Researcher: An aspartate on a target helix stands out at this site, where the starting minibinder meets it with an arginine, a phenylalanine and a tyrosine. The target is a DUF6876 domain-containing protein from Gluconobacter, possibly just one domain of it.

Target sequence: MSFTQSDLQQFTGTATWWRLPTGLLLTDGAKYVAENGGAWIIDLIESHQLNPKVKAEEMQFWTIRKHDDNTATATCTEGGKDGGEPVALTSQKILYTDLPVKEIRLYRVNDGEHVVLMLSTEY

Starting binder: MKRLERFLFFPNYEDLSDEEKARGVFQYLGYAAEANLDAAEFLKFRLGEKEYKRIKKYMAEALGLTEEEVEQLFKDYAEFFRNGNFEEVEELR

Predicted starting complex, target first:
């Protein structure tokens, strides 16, 4: 993987969308991550749509957090309804990653017609 | 094998739930893409015919697709990372 947090922060919106075979649309930022060694993040997020608790959420908040031992944790939360703390819907341990940043946040948003995966900075 | 190595999957496969097993299919599809393998044949090899059919049916129900659509998804998803497997969309309506 070969990007910085500054590279990710350049993505503040999207000009185009990129359709995956699952029907999922990637923003420019999400595609950038996928092309620079982060395709497994997309695979991981889409695999959790098999969980009905995750699939049912129209706005999914994904965090990939790297730990000091080069493991990582992927966590999906709902939006913290009623102003409370966000509730974790699922979590997955990642055995090893060379993730070049400590954290990546993505949103998976279903508006009823399209499902879009974006970097949090593109929302 | 970067994609495959990053997913933690299959310690004690027999103890995994159907959802966990099905999530592993996405990991195998990623590997098939990187290794330029036929995705359906690779899945059959890794899982065996009986388990492949069972998990395909599970995924169809979970995703709201037919089994034929799931099998097409396996083929198409394996191409997902390469240039040309992203379909550019300029307008969403």
């Amino acid at each position: 993987m070969s990007f910085t947090q500054s590279d990710l922060q350049q993505f503040t919106g999207t000009a185009t969308w990129w359709r995956l075979p699952t029907g999922l649309l990637l923003t420019d930022g999400a595609k950038y991550v996928a092309e620079n060694g982060g395709a497994w993040i997309i695979d991981l997020i889409e695999s959790h749509q098999l969980n009905p608790k995750v699939k049912a959420e129209e706005m999914q908040f994904w965090t990939i957090r790297k730990h000091d031992d080069n493991t990582a944790t992927a966590t999906c939360t709902e939006g913290g309804k009623d102003g409370g703390e966000p509730v974790a819907l699922t979590s997955q341990k990642i055995l090893y990653t060379d993730l070049p940043v400590k954290e990546i946040r993505l949103y998976r948003v279903n508006d009823g017609e399209h499902v879009v995966l974006m970097l949090s900075t593109e929302y | 094998m970067k994609r495959l190595e990053r997913f933690l999957f299959f310690p004690n496969y027999e103890d995994l739930s159907d959802e966990e097993k099905a999530r592993g299919v996405f990991q195998y599809l990623g590997y098939a893409a990187e290794a330029n393998l036929d995705a359906a044949e690779f899945l059959k090899f890794r899982l065996g015919e009986k388990e492949y059919k069972r998990i395909k049916k599970y995924m169809a129900e979970a995703l709201g697709l037919t089994e034929e659509e799931v099998e097409q998804l396996f083929k198409d998803y394996a191409e997902f990372f390469r240039n040309g497997n992203f379909e550019e969309v300029e307008e969403l309506r």

Modeller: That aspartate is Asp43. The binder's helices cover it and the surrounding surface, while the binder's tail runs along target Trp17 to Arg19, pairing backbone to backbone. Every structure and binding outcome here comes from computation, with no experimental measurement behind it.

Researcher: What happens on changing Phe26 to Asn, in the binder's second helix?

Modeller: The modelled interaction gets much weaker. Phe26 lies against target Glu46, Ser47 and Leu50, and the mutant cannot be placed reliably. A small polar amide probably cannot cover that helical surface as the ring does.

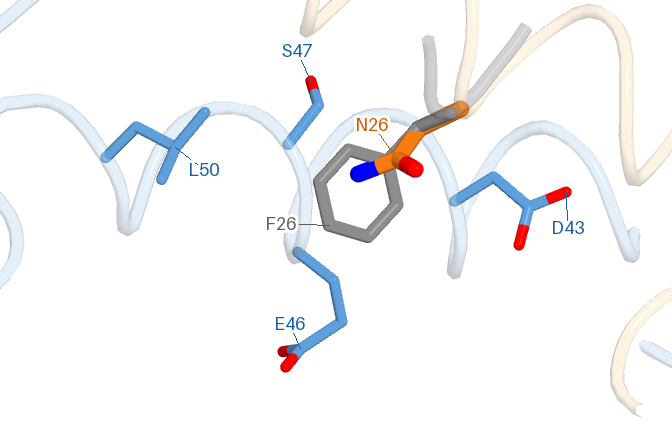
Phe26 to Asn, with the old side chain gray, the new one orange, and target Asp43, Glu46, Ser47 and Leu50 blue. Throughout, dashed lines are the polar contacts of just the one model drawn; a bond that most other predictions lack is treated as absent in the text.

Researcher: And Phe80 to Leu, in the binder's fifth helix?

Modeller: That weakens the modelled interaction. Phe80 rests on target Leu20 and Pro21, and with leucine the binder's position becomes uncertain. Both residues are hydrophobic, so the ring's size or flat shape seems to matter.

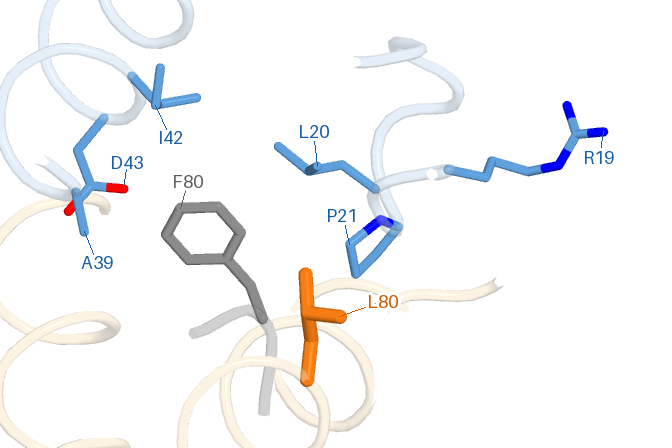
Phe80 to Leu, near target Leu20, Pro21 and Ala39.

Researcher: What about Glu5 to Gln, Arg6 to Glu, Arg23 to Lys and Phe80 to Met together?

Modeller: The modelled interaction is far weaker, with no dependable placement. Binder Arg6 originally forms a salt bridge with target Asp98, which glutamate might repel. The mutant also replaces the Phe80 ring and Arg23, which hydrogen-bonds to target His48 and Gln92, so no single change can be blamed.

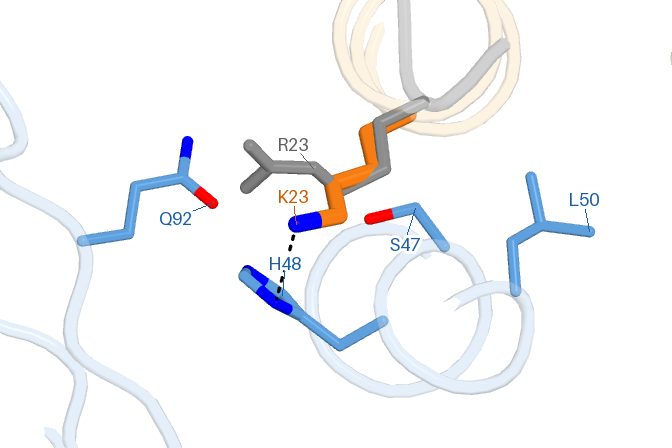
Arg23 to Lys, with target Ser47, His48, Leu50 and Gln92.

Researcher: How does Arg23 to Leu do alone?

Modeller: It makes the modelled interaction much weaker. From the binder's second helix, the arginine lies along target Ser47 and His48 while making those hydrogen bonds. Leucine's side chain can make none, which may be why no convincing complex emerges. The starting binder remains the best design so far.

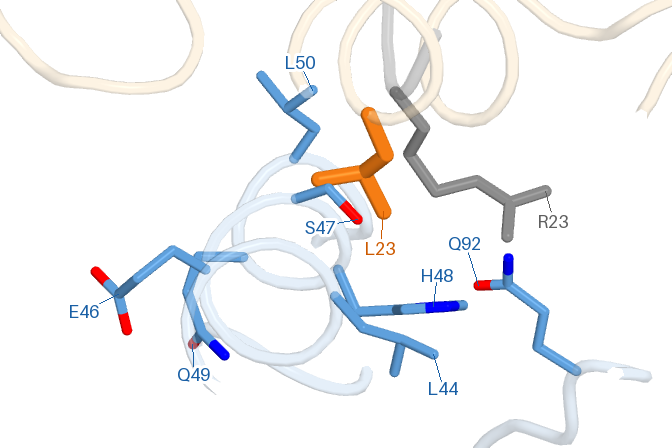
Arg23 to Leu, with the mutant laid onto the earlier design's pose beside target Ser47, His48 and Gln92.

Researcher: Take Gly30 to Ser in the second helix, with Glu87 to Val, Val89 to Ala and Leu92 to Asn in the tail.

Modeller: The modelled interaction gets stronger, and all four changes carry forward in the best design so far. Where glycine has no lasting contact, binder Ser30 touches target Ala39 and hydrogen-bonds to Asp43. Binder Val87 gives up a salt bridge to target Arg19, but it and Ala89 keep the backbone pairing. Binder Asn92 trades target Leu25 and His114 for Thr16 and a hydrogen bond to the Trp17 backbone. The new hydrogen bonds may outweigh the losses, which include the salt bridges of binder Arg3 and Arg6, but the credit belongs to the set.

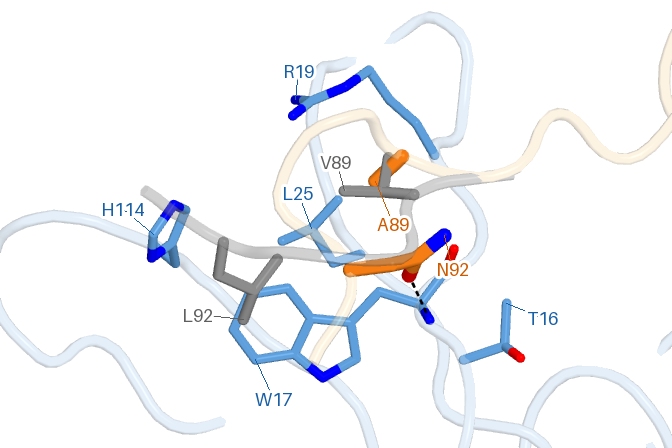
Val89 to Ala and Leu92 to Asn, with target Thr16, Trp17, Arg19, Leu25 and His114.

Researcher: What comes of Phe26 to Gln, Tyr28 to Glu, Leu73 to Phe and Phe86 to Lys?

Modeller: A weaker modelled interaction, with the binder shifted. In the tail, Phe86 sits among target Trp18, Leu26, Lys31, Ala34 and Glu35, whereas lysine reaches only Thr16 and Trp18. Binder Gln26 retains just target Ser47, while Phe73 keeps the leucine's partners. Losing the rings at 26 and 86 is a plausible cause, though neither is isolated here.

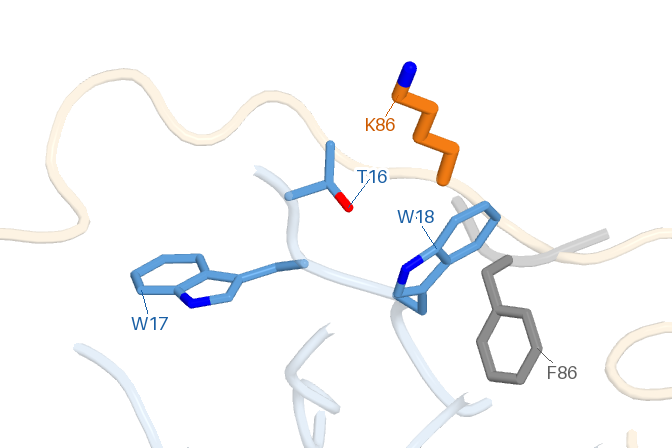
Phe86 to Lys, with the old binder laid onto the new pose beside target Thr16, Trp17 and Trp18.

Researcher: And Glu91 to Asp, in the tail?

Modeller: The modelled interaction weakens. Glu91 lies against target Trp17 and His114 and forms a salt bridge with Arg19, while aspartate only grazes His114. The charge is the same, so the side chain, shorter by one carbon, probably lacks the reach.

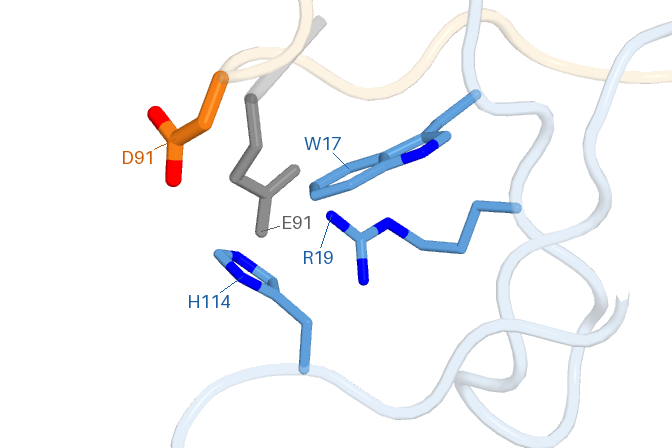
Glu91 to Asp, with target Trp17, Arg19 and His114.

Researcher: What does Tyr28 to Phe do, in the second helix?

Modeller: It strengthens the modelled interaction, and Phe28 joins the best design so far. Neither ring holds a steady contact with the target, and some contacts elsewhere disappear, including binder Arg6's backbone hydrogen bond to target Leu95. The contacts do not explain the gain.

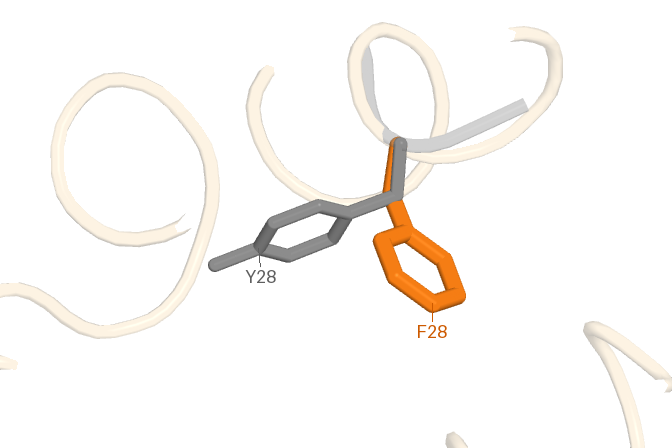
Tyr28 to Phe, with no target residue close enough to be drawn.

Researcher: How about Glu91 to Leu?

Modeller: The modelled interaction comes out weaker. Leucine still touches target Trp17 but loses His114 and the Arg19 salt bridge, and binder Asn92 loses its hydrogen bond to Trp17. Together with the aspartate mutant, this suggests that position 91 needs both length and negative charge.

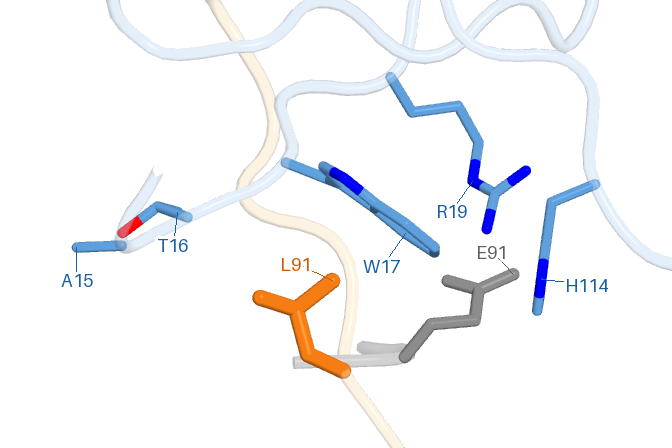
Glu91 to Leu, near target Trp17, Arg19 and His114.

Researcher: Consider Arg6 to Ile, Glu19 to Asp, Phe26 to Trp and Asp76 to Leu.

Modeller: Together they leave the modelled interaction much weaker. Binder Ile6 loses the arginine's hold on target Trp40 and Ile94 to Tyr96, and binder Asp19 no longer reaches target Asn51. Binder Leu76 stays on target Pro21, and the larger ring at 26 adds target Thr22 and Asp43. The lost contacts may outweigh that addition, or tryptophan may crowd the site.

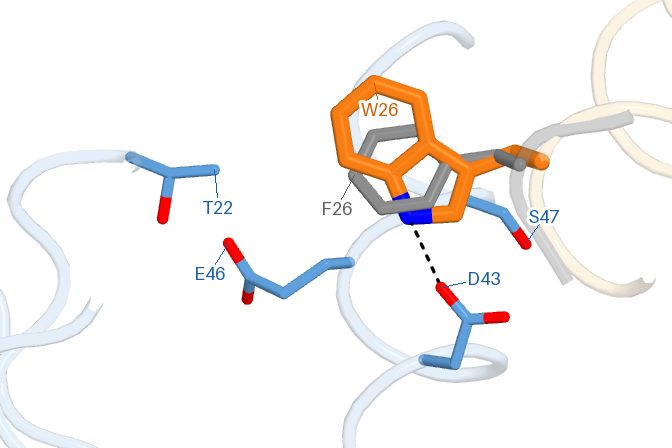
Phe26 to Trp, with target Thr22, Asp43, Glu46 and Ser47.

Researcher: What of Ala22 to Met, Tyr77 to Gln, Phe81 to Arg and Glu88 to Val?

Modeller: The modelled interaction gets far weaker, and the binder finds no reliable position. Beforehand, its Tyr77 hydrogen-bonds to target Asp43, its Phe81 covers target Ala39, and its Glu88 rests on target Thr16 and Trp18. Stripping two aromatics from the fifth helix could be costly, but the other changes may contribute.

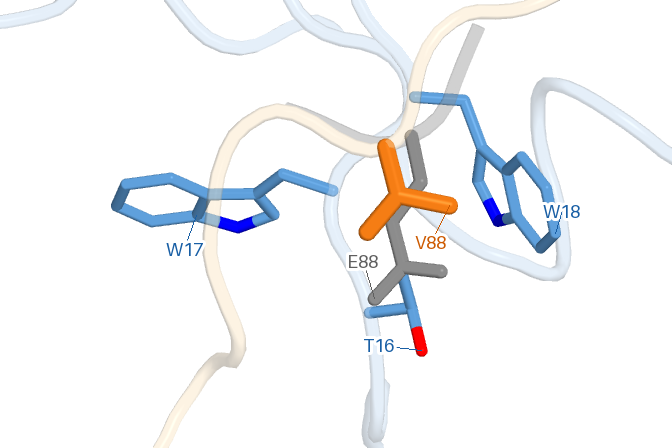
Glu88 to Val, with target Thr16, Trp17 and Trp18.

Researcher: And Tyr31 to Val, in the second helix?

Modeller: The modelled interaction is essentially unchanged, so Tyr31 stays. The tyrosine only brushes target Asp43, and valine has no persistent contact, which suggests that this ring contributes little to the interface.

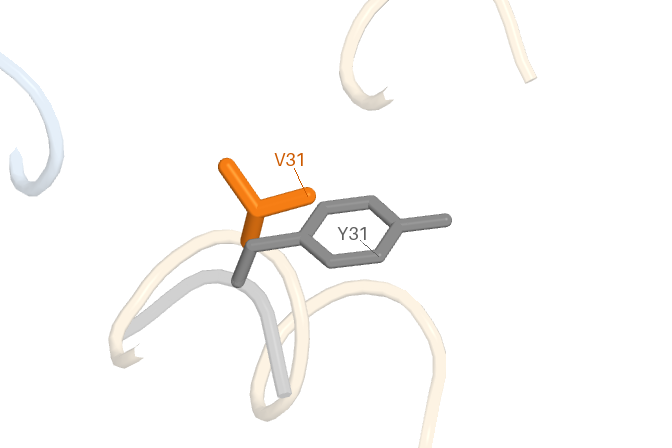
Tyr31 to Val, with no target residue near enough to be shown.

Researcher: What happens with Phe86 to Trp?

Modeller: The modelled interaction grows stronger, making this the best design so far. Trp86 keeps the contacts with target Trp18, Leu26, Lys31, Ala34 and Glu35, and adds Leu20. The larger ring probably fills this partly hydrophobic patch more completely.

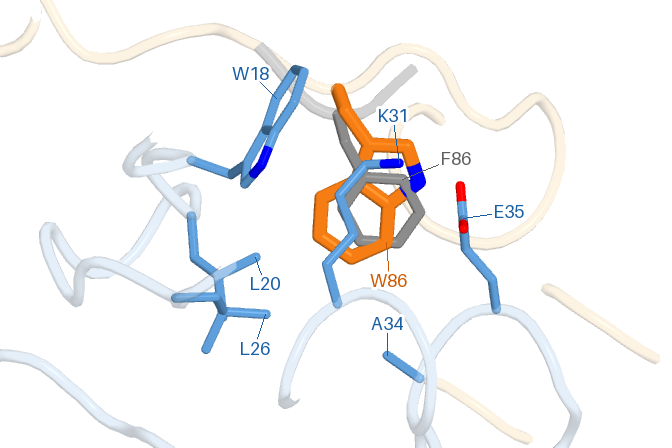
Phe86 to Trp, among target Trp18, Leu20, Leu26, Lys31, Ala34 and Glu35.

Researcher: How does Glu90 to Asp fare, in the tail?

Modeller: It gives a weaker modelled interaction. Neither residue touches the target consistently, but binder Asn92 stops resting against target Thr16 and Trp17. The effect may be indirect, through the shape of the tail.

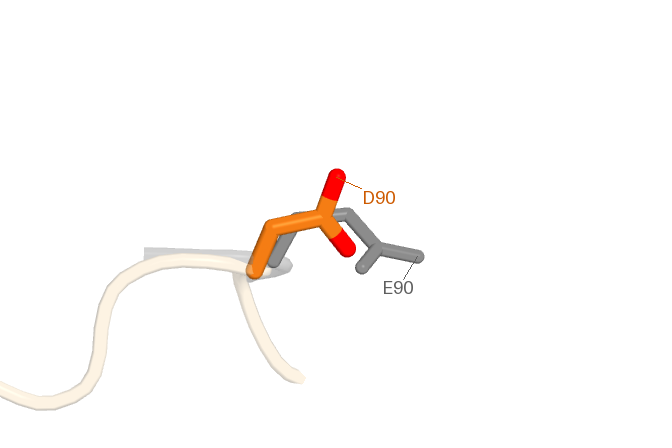
Glu90 to Asp, with no target residue close enough to appear.

Researcher: Suppose the changes are Glu5 to Gln, Glu19 to Ser, Phe81 to Arg and Glu88 to Tyr.

Modeller: Then the modelled interaction is much weaker, and the binder shifts. Its Arg81 exchanges contact with target Ala39 for a salt bridge to Asp43, and its Ser19 only skims target Leu50 and Asn51. Binder Gln5 remains peripheral, and Tyr88 keeps the glutamate's partners. Both mutants containing Arg81 fare badly, though each carries other changes. A new salt bridge is evidently no guarantee of improvement.

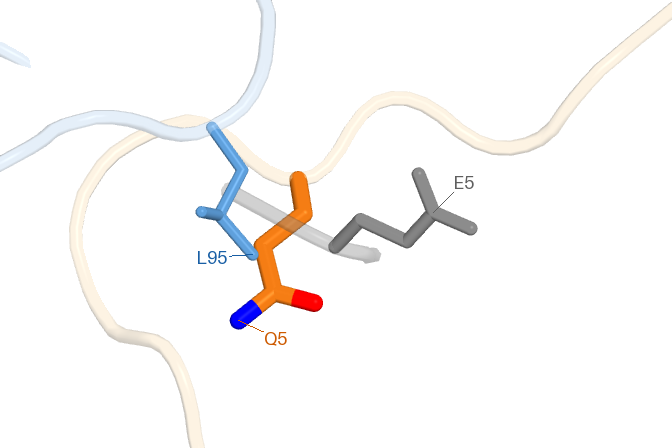
Glu5 to Gln, with target Leu95.

Researcher: And the binder's Glu34 to Lys, in the second helix?

Modeller: The modelled interaction gets weaker. Glutamate lightly touches target Ala39, and lysine is similarly marginal at target Ala34 and Ala39. Binder Ser30 loses its contact with that same Ala39, so the charge reversal may disturb how the helix sits.

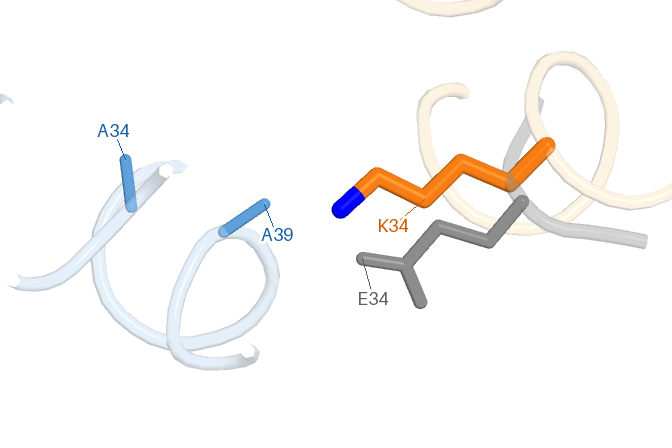
Glu34 to Lys, with target Ala34 and Ala39.

Researcher: What does Phe28 to Tyr do, with Trp86 now present?

Modeller: It weakens the modelled interaction greatly. Phenylalanine just grazes target Asp43 and tyrosine has no steady contact, too small a difference to explain the drop. Still, both directions of this swap favor phenylalanine, perhaps because the hydroxyl fits poorly within the binder itself.

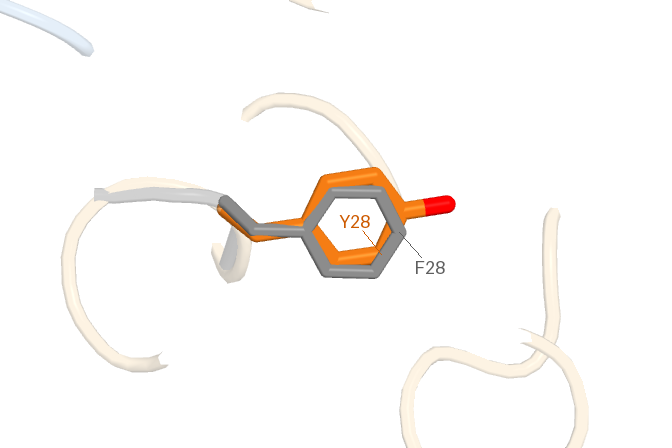
Phe28 to Tyr, with no target residue near enough to be drawn.

Researcher: What about Ala22 to Lys, in the second helix?

Modeller: The modelled interaction becomes much weaker. Either residue only brushes target Leu50. Elsewhere, binder Glu19 loses target Asn51, while binder Tyr77 gains target Thr22. A long, charged side chain may be hard to accommodate here, but these small shifts do not account for so large a loss.

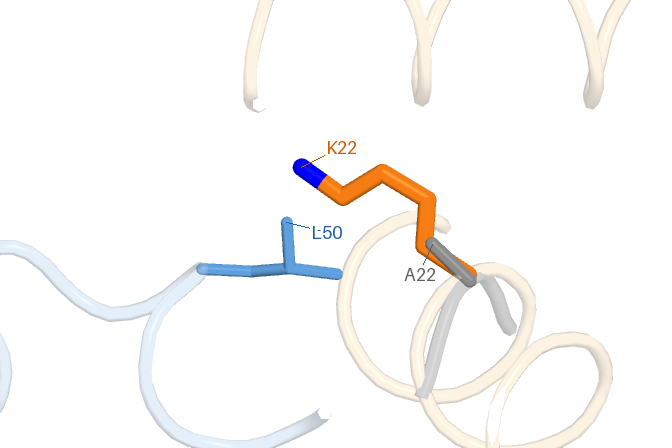
Ala22 to Lys, with target Leu50.

Researcher: Which design is best overall?

Modeller: The one combining Tyr28 to Phe, Gly30 to Ser, Phe86 to Trp, Glu87 to Val, Val89 to Ala and Leu92 to Asn. Its modelled interaction is much stronger than the starting binder's, and its interface is predicted with confidence.

Final sequence: MKRLERFLFFPNYEDLSDEEKARGVFQFLSYAAEANLDAAEFLKFRLGEKEYKRIKKYMAEALGLTEEEVEQLFKDYAEFFRNGNWVEAEENR

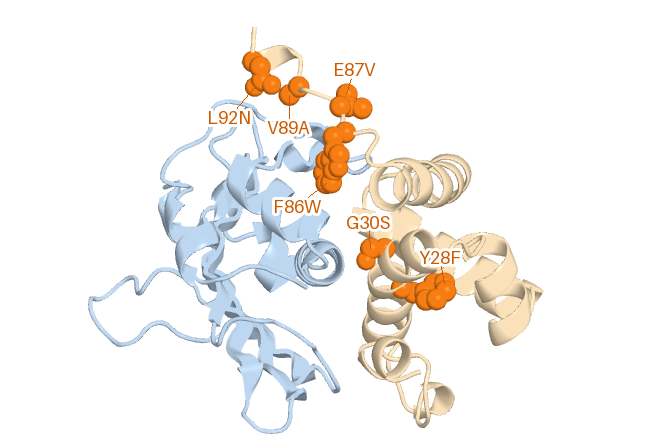
The whole final complex, with the target pale blue, the binder pale orange, and side chains that differ from the start as orange spheres.

Researcher: So what does this target want from a binder?

Modeller: The predictions favor aromatic rings at three binder positions: Phe26 against the target helix around Glu46 and Ser47, Phe80 on target Leu20 and Pro21, and Trp86 beside target Trp18 and Leu26. They also favor long polar side chains, with binder Arg23 along target Ser47 and His48, and binder Glu91 reaching target Arg19.

In the best model, binder Ser30 and Tyr77 hydrogen-bond to target Asp43, binder Phe81 covers target Ala39, and binder Arg6 lies on target Trp40. The tail pairs with target Arg19 and Trp17 through the backbones of Val87 and Ala89, supported by Asn92. These positions change only in groups, so their individual worth is less certain.

The predictions argue against replacing the interface rings with smaller or polar residues, shortening or neutralizing Glu91, and putting leucine at binder position 23. Positions with little target contact matter as well: valine is tolerated at 31, but the favored binder keeps Phe28 and Glu90 and avoids lysine at 22 and 34.